The binder covers a mostly helical patch on a Pseudomonas MarR family winged helix-turn-helix transcriptional regulator, reaching from the face of a helix onto neighbouring strands and a loop. This surface mixes hydrophobic side chains with polar and positively charged ones.

Target sequence: MLDLKSTTTQQIAMEAFFFGYQAFTAKADEMLARRGLSRVHHRILFFIAKYPGLSMKELLGYLGVSKQALNTPLRQLLEMNLVQSLAAEDDKRKRLLGFTAEGAKLEQALRREQAKLLQRVFNEAGETAVSGWLQVNQTLGHSRQSGTVEG

Starting binder, a 73-residue minibinder: PLTGDFSPEERARIERALARLRARHKNPAALERAETLVDVLSEVYTADELIELIEDLEAMSPERFERYMRGAQ

Structure prediction before any mutation:
Amino acid sequence: MLDLKSTTTQQIAMEAFFFGYQAFTAKADEMLARRGLSRVHHRILFFIAKYPGLSMKELLGYLGVSKQALNTPLRQLLEMNLVQSLAAEDDKRKRLLGFTAEGAKLEQALRREQAKLLQRVFNEAGETAVSGWLQVNQTLGHSRQSGTVEG
Amino acid sequence: PLTGDFSPEERARIERALARLRARHKNPAALERAETLVDVLSEVYTADELIELIEDLEAMSPERFERYMRGAQ
């Protein structure tokens, strides 16, 4: 039984999170690297998939980066014909982001490889562990989103 | 000319910003890359966002501008 207040338990958790994330991203990183792409490109593709009709303002907010840091990765995705501008139905001056067919194929391939890994790990770890893992990670993610309310 | 769809007033504003950038920075290869970056992003940035990009580039030191534009290939 883990002591949740122990410094040793916290150190084990930090290391497990670090190495688990490395394993989780490894295949996707290889697939992206073959195209000269990196994790920032994967994050852009992820948010376009998660939020259909994403605006540039929303994308910057989700990524948490400056516009200067976004310019080059976004240009690369546009030039590679992976993302495109979509017109908003209610305001032609709005610029919305979407996938091209090739961008959708790439995002789906990345998602599928990560899902394959998760399926194997979940089968090995079992339902109780997965449920606990989901609870911990969802709590952590919510804490980041609501930190300003509590601070 | 920009690929993005802008009104004549918006195009004039963008062109004035580009003229200031060209006056600020003199490295021809870096300027060519900056104009390419601006053109490609004109498809997804609004006029205000594109002008902000150009003004950010104008504000850089010559050394930082040249380094930034080498990384933008």
């Amino acid at each position: 039984m883990l002591d949740l207040k122990s410094t040793t338990t916290q150190q084990i958790a930090m290391e497990a999170f670090f190495f688990g994330y490395q394993a989780f991203t490894a295949k996707a990183d290889e697939m992206l690297a073959r195209r000269g792409l990196s994790r920032v490109h994967h994050r852009i593709l992820f948010f376009i998939a998660k939020y259909p009709g994403l605006s540039m303002k929303e994308l910057l907010g989700y990524l948490g980066v400056s516009k200067q840091a976004l310019n080059t990765p976004l240009r690369q995705l546009l030039e590679m014909n992976l993302v495109q501008s979509l017109a908003a139905e209610d305001d032609k001056r709005k610029r919305l982001l979407g996938f091209t067919a090739e961008g959708a194929k790439l995002e789906q391939a990345l998602r599928r490889e990560q899902a394959k890994l998760l399926q194997r790990v979940f089968n090995e770890a079992g339902e109780t562990a997965v449920s606990g893992w989901l609870q911990v990670n969802q709590t952590l993610g919510h804490s980041r989103q609501s930190g300003t309310v509590e601070g | 000319p920009l690929t993005g769809d802008f009104s004549p007033e918006e195009r004039a504003r963008i062109e004035r910003a580009l003229a200031r950038l060209r006056a600020r920075h003199k490295n021809p290869a870096a300027l060519e890359r900056a104009e390419t970056l601006v053109d490609v992003l004109s498809e997804v940035y609004t006029a205000d966002e594109l002008i902000e990009l150009i003004e950010d580039l104008e504000a850089m030191s010559p050394e930082r501008f040249e380094r930034y534009m080498r990384g933008a290939q």

All structures and effects described here come from computed assessments of the interface, and none from experiment. Each candidate makes one replacement in the binder and is compared with the parent, the best design up to that point.

What does D56->H do in the binder's third helix?

Prediction: It is expected to hurt badly. D56 only grazes the target's Q68, yet with histidine the binder has no reliable docked position. So faint a contact does not explain the result, though the lost negative charge may matter beside this basic surface.

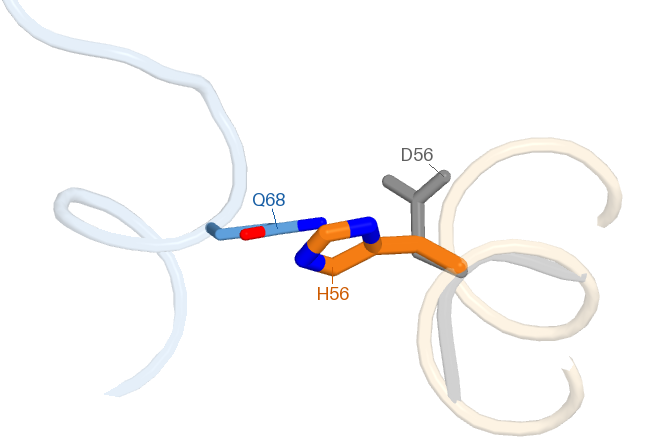
D56->H drawn on the parent's pose near target Q68, with the old side chain gray, the new one orange and target residues blue. The close-ups each come from a single predicted structure, whose polar contacts are dashed; the description keeps to bonds found in a majority of the models.

How does G71->P fare in the fourth helix?

Prediction: It is tolerated, with no gain, so the parent stays. The glycine's light touch on the target's T72 goes, as does the packing of binder Y45 on target L74. Proline usually disrupts helices, but may do little harm so near the chain's end.

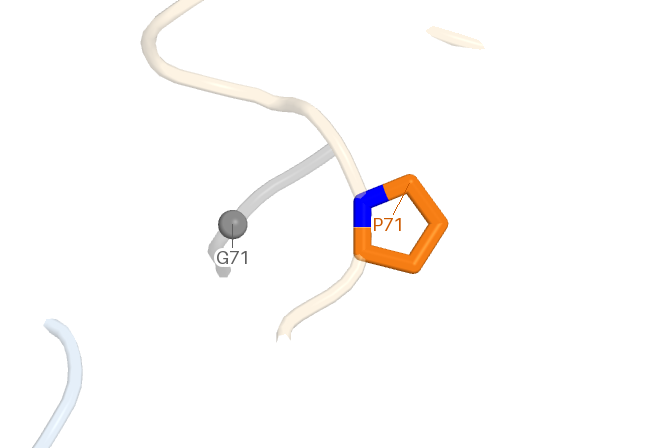
G71->P, with no target residue close enough to draw.

What follows from L53->Y in the third helix?

Prediction: The candidate scores below the parent. Leucine scarcely reaches the target's N71, whereas tyrosine lies against K67, Q68 and N71. Meanwhile binder L37, L41 and V44 lose contact with target N71, R75 and L74, respectively. The bulky ring seems to make its contacts at the second helix's expense.

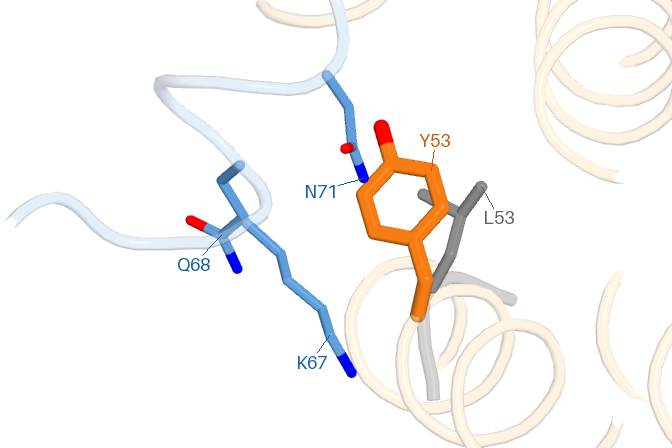
L53->Y with target K67, Q68 and N71.

And E43->T, near the end of the second helix?

Prediction: This is predicted to boost binding, and the candidate becomes the parent. Both residues hydrogen-bond to the target's S85 through their backbone, but binder S42 now adds a backbone hydrogen bond to target R95. The shorter, uncharged threonine may let this stretch settle better against the target.

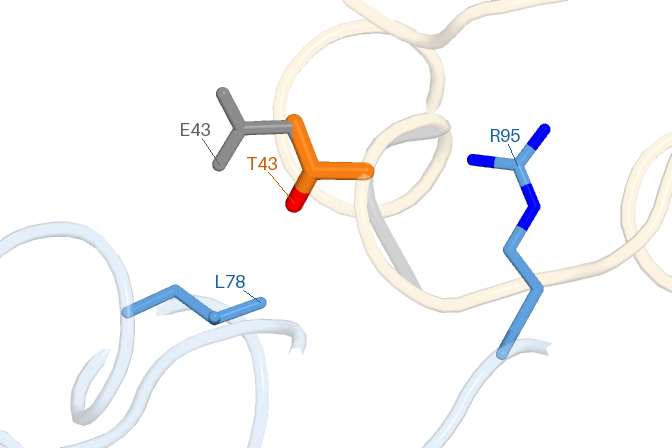
E43->T with target L78 and R95.

What happens with Y45->N, in the loop after that helix?

Prediction: The replacement is expected to be severely damaging. Tyrosine rests on the target's M56 and K67 and hydrogen-bonds to N71; with asparagine, no convincing complex emerges. A short amide probably cannot supply either the ring's broad surface or its reach.

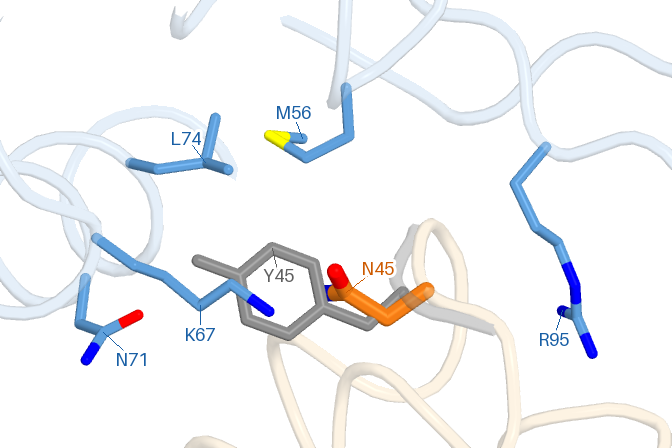
Y45->N drawn on the parent's pose, with target M56, K67, N71, L74 and R95.

What is the effect of L37->M in the second helix?

Prediction: It is expected to help, and M37 joins T43 in the new parent. Methionine lies against the target's N71 and R75 just as leucine does, while binder V44 loses a contact with target M56. These contacts leave the gain unexplained, although a flexible, unbranched chain may fit better along the long arginine.

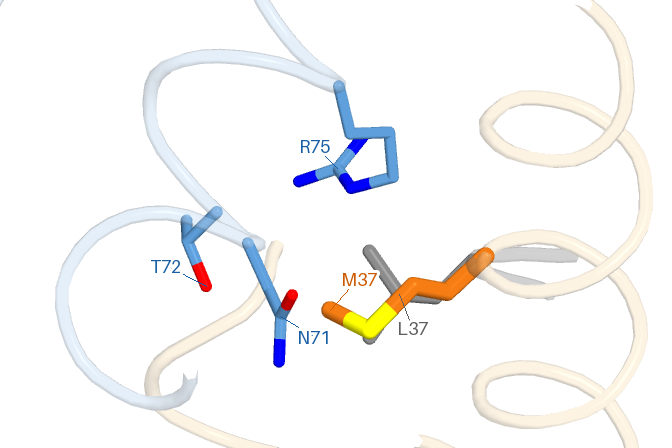
L37->M with target N71, T72 and R75.

Does A29->E, earlier in the same helix, make a difference?

Prediction: The candidate scores level with the parent and is not kept. Neither alanine nor glutamate has a lasting contact with the target, so the added charge presumably sits too far away to count.

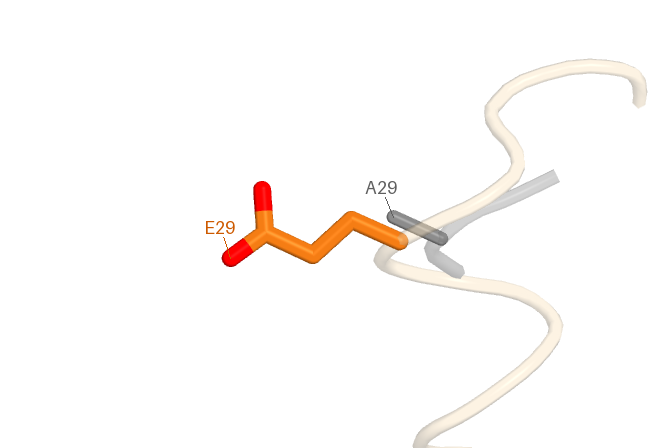
A29->E, with no target residue in drawing range.

How does L50->I compare, in the third helix?

Prediction: It is tolerated, and the parent stands. Leucine stays clear of the target, and isoleucine merely brushes its K67. Binder F6 comes away from target R95 at no apparent cost. Exchanging similar hydrophobic residues at the margin seems to matter little.

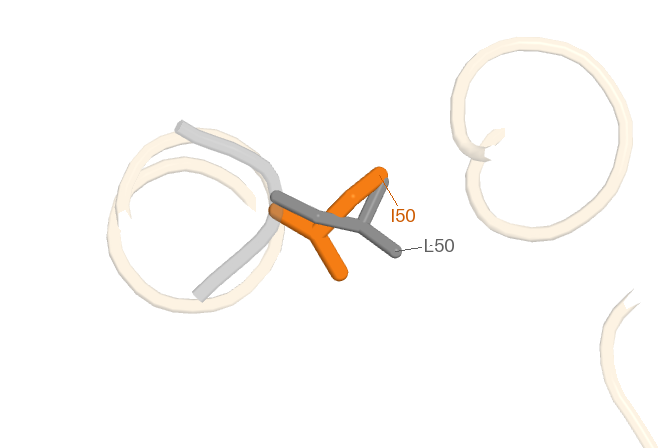
L50->I, shown without target residues because none is near enough.

What comes of T36->Y in the second helix?

Prediction: Binding is expected to stay about the same, so T36 remains. Threonine hardly meets the target's E79, while tyrosine leans on R75 and E79 and hydrogen-bonds to the latter. Binder M37 also reaches target T72, but binder V40 loses E79, so the ring may largely be taking over surface that was already covered.

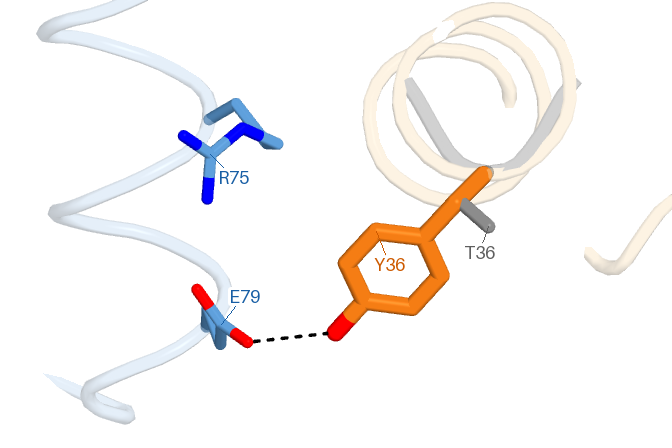
T36->Y with target R75 and E79.

What about D5->L, in the binder's opening loop?

Prediction: This is neutral and is not carried forward. Position 5 hydrogen-bonds to the target's R95 through its backbone, which leucine does as well as aspartate. Binder F6 and S42 both lose their contacts with that arginine, suggesting that neither contact is essential.

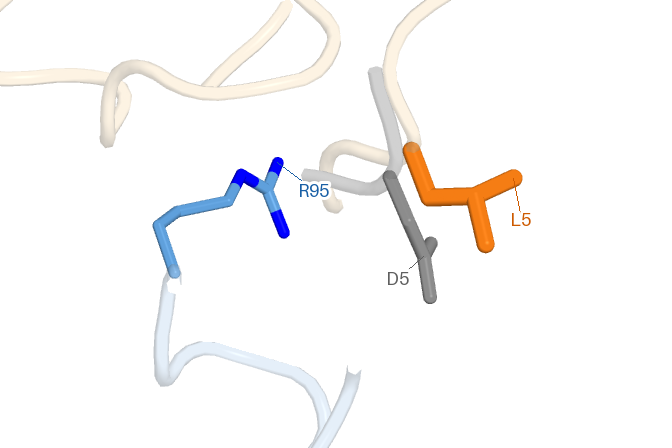
D5->L with target R95.

Back in the loop after the second helix, how does Y45->Q do?

Prediction: It is predicted to diminish binding. Glutamine hydrogen-bonds to the target's K67 and, through its backbone, to R95, but gives up tyrosine's packing on M56, K67 and L74 and its hydrogen bond to N71. It fares less badly than asparagine, perhaps because it is longer, yet neither amide appears able to stand in for the ring.

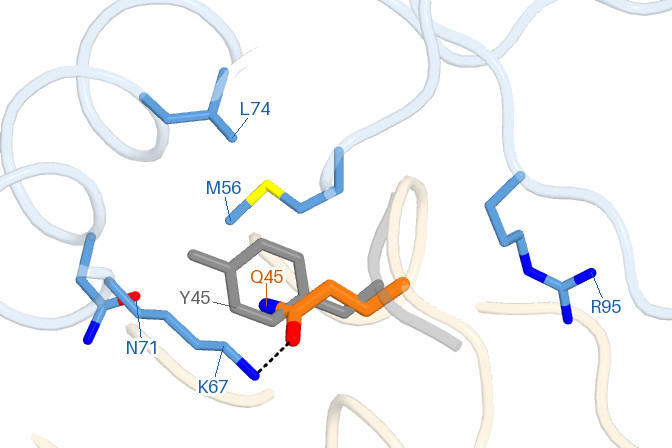
Y45->Q with target M56, K67, N71, L74 and R95.

What does R70->A change in the fourth helix?

Prediction: The score hardly moves, and the parent is retained. Neither residue holds a contact with the target, and only the touch of binder F6 on target R95 disappears. This positive charge seems to have little bearing on the interface.

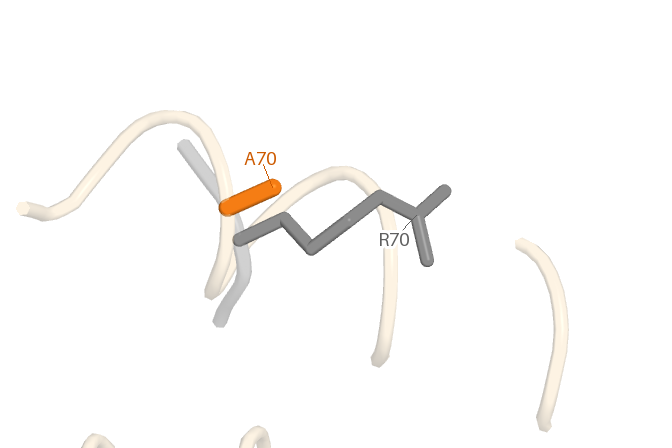
R70->A, with no target residue near enough to appear.

What is the result of V44->Q at the end of the second helix?

Prediction: The replacement is expected to hurt. Valine nestles against the target's L78, S85 and L97. Glutamine keeps S85 and L97, trades L78 for M56 and hydrogen-bonds to the backbone of R95. That bond probably fails to repay the cost of putting a polar amide in a largely hydrophobic site.

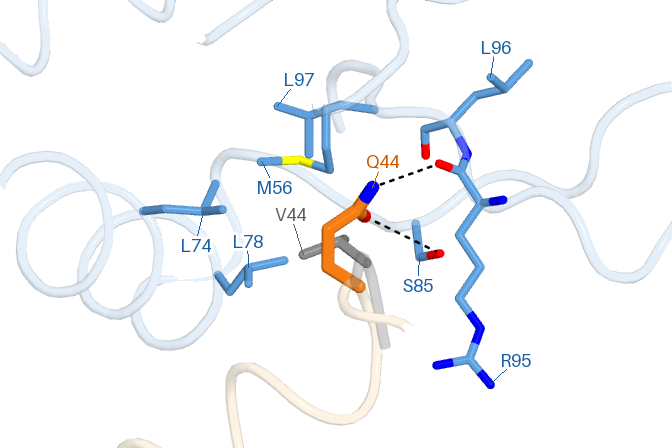
V44->Q with target M56, L74, L78, S85, R95, L96 and L97.

Where does Y68->S, in the fourth helix, leave the design?

Prediction: Far below the parent. The binder's tyrosine hydrogen-bonds to the target's N71 and to the backbone of its Q68, while serine makes no stable contact. Binder M37 also loses target N71, and binder R64 loses its hydrogen bond to target Q68. A hydroxyl evidently does little here without the ring to carry it across.

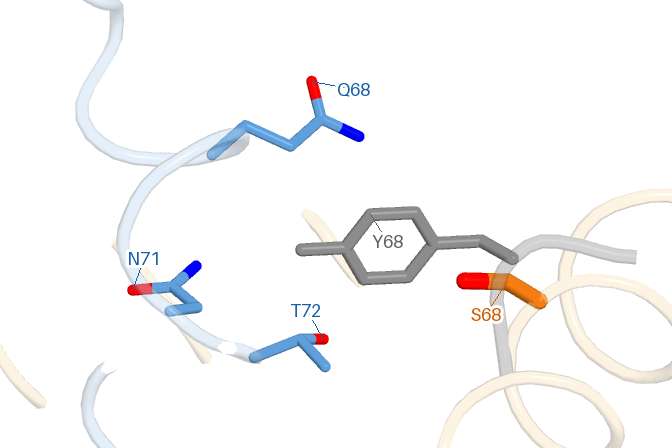
Y68->S with target Q68, N71 and T72.

How does A72->S fare, next to the binder's last residue?

Prediction: It is predicted to be tolerated without benefit, and alanine stays. The backbone hydrogen bond to the target's R75 survives, and serine adds a contact with T72. Either small side chain seems adequate where the main chain does the bonding.

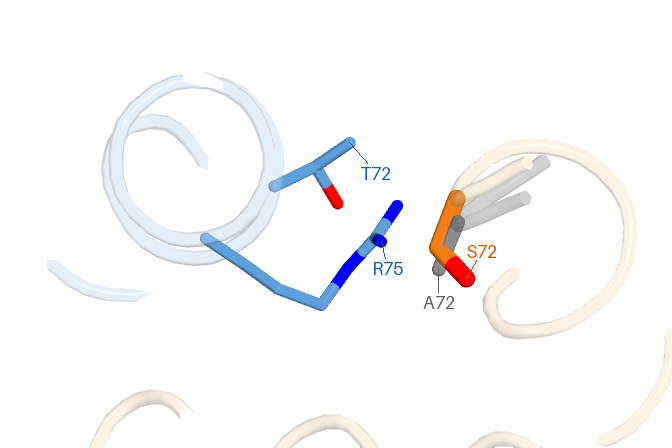
A72->S with target T72 and R75.

What does E49->K do in the third helix?

Prediction: It is expected to diminish binding sharply. Glutamate sits against the target's M56, with a backbone hydrogen bond to K67, and the lysine candidate finds no dependable binding position. The likely cause is repulsion, since the charge is reversed close to the target's K57 and K67.

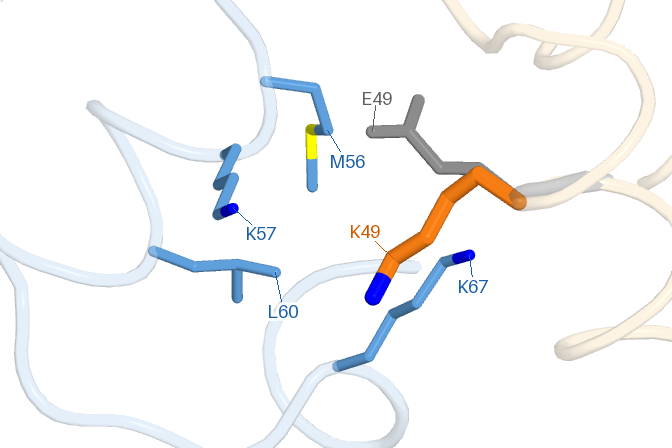
E49->K drawn on the parent's pose, with target M56, K57, L60 and K67.

And M69->F in the fourth helix?

Prediction: This candidate scores far below the parent. Neither residue keeps contact with the target, yet binder R64 loses its hydrogen bond to target Q68, and binder F6 and S42 let go of target R95. The effect looks indirect: a rigid ring may disturb how the binder's helices fit together.

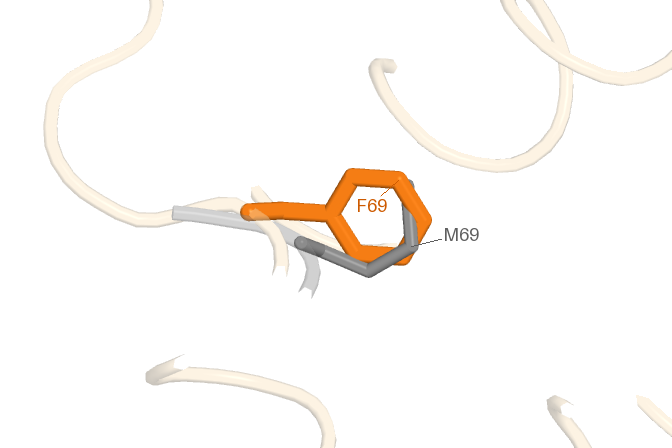
M69->F, with no target residue close enough to show.

Does Q73->E matter, at the very end of the chain?

Prediction: Little change is expected, and the parent stays. Glutamine's backbone hydrogen bond to the target's R75 gives way to glancing contacts with R75 and Q76, while binder M37 picks up target T72. The terminus may be too mobile to profit from an acid near the arginine.

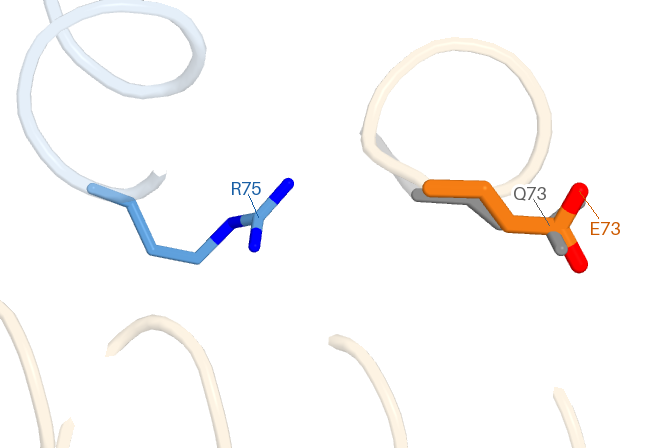
Q73->E with target R75.

What happens with Y68->D in the fourth helix?

Prediction: It is predicted to be very damaging. Like serine, aspartate loses tyrosine's hydrogen bonds to the target's Q68 and N71, and binder M37 and R64 again lose N71 and Q68, respectively. New packing by binder V44, Y45 and E49 does not compensate. Both short replacements point to a need for tyrosine's length and bulk.

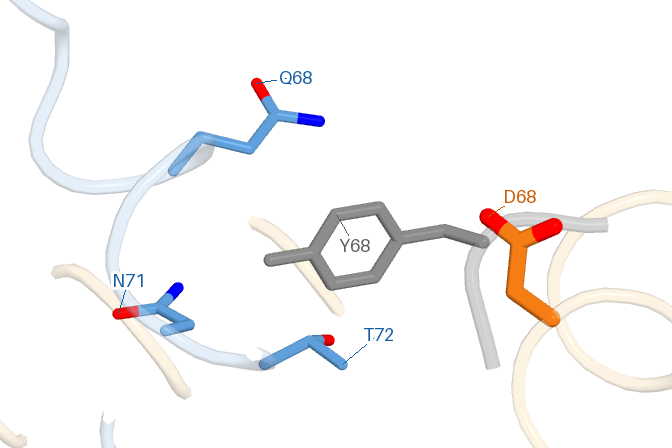
Y68->D with target Q68, N71 and T72.

Which design comes out best?

The design carrying E43->T and L37->M scores far above the start, and its modelled interface is a confident one.

Final sequence: PLTGDFSPEERARIERALARLRARHKNPAALERAETMVDVLSTVYTADELIELIEDLEAMSPERFERYMRGAQ

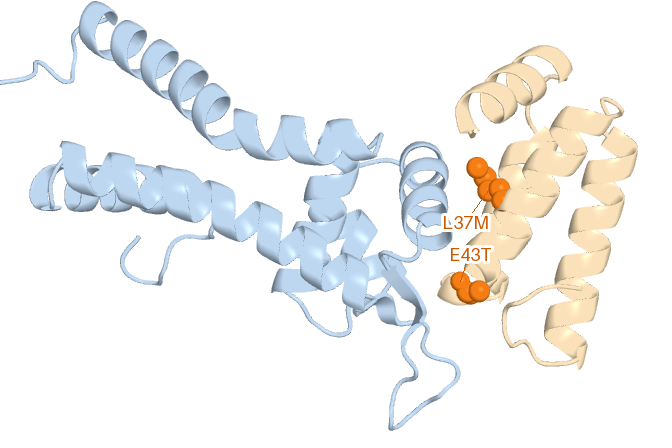
The final complex, with the target pale blue, the binder pale orange and the side chains changed from the start as orange spheres.

What does this target want from a binder?

The predictions favor tyrosines at binder positions 45 and 68, both hydrogen-bonding to the target's N71, with Y45 also covering M56, K67 and L74. They favor a hydrophobic face on the second helix: methionine over leucine at 37 against target N71 and R75, and valine at 44 against target L78 and L97. Binder V40 and L41 complete that face, though neither is varied here. At 43, where the backbone bonds to the target, threonine is preferred to glutamate.

The third helix appears best left acidic, with E49, D56 and the untested E52, which forms a salt bridge with target K67. The predictions argue against lysine at 49, histidine at 56, smaller polar residues in place of either tyrosine, glutamine at 44, and aromatic rings at 53 or 69. Binder positions 5, 29, 36, 50 and 70 to 73 accept the replacements tried, but extra contacts at these edges bring no predicted gain.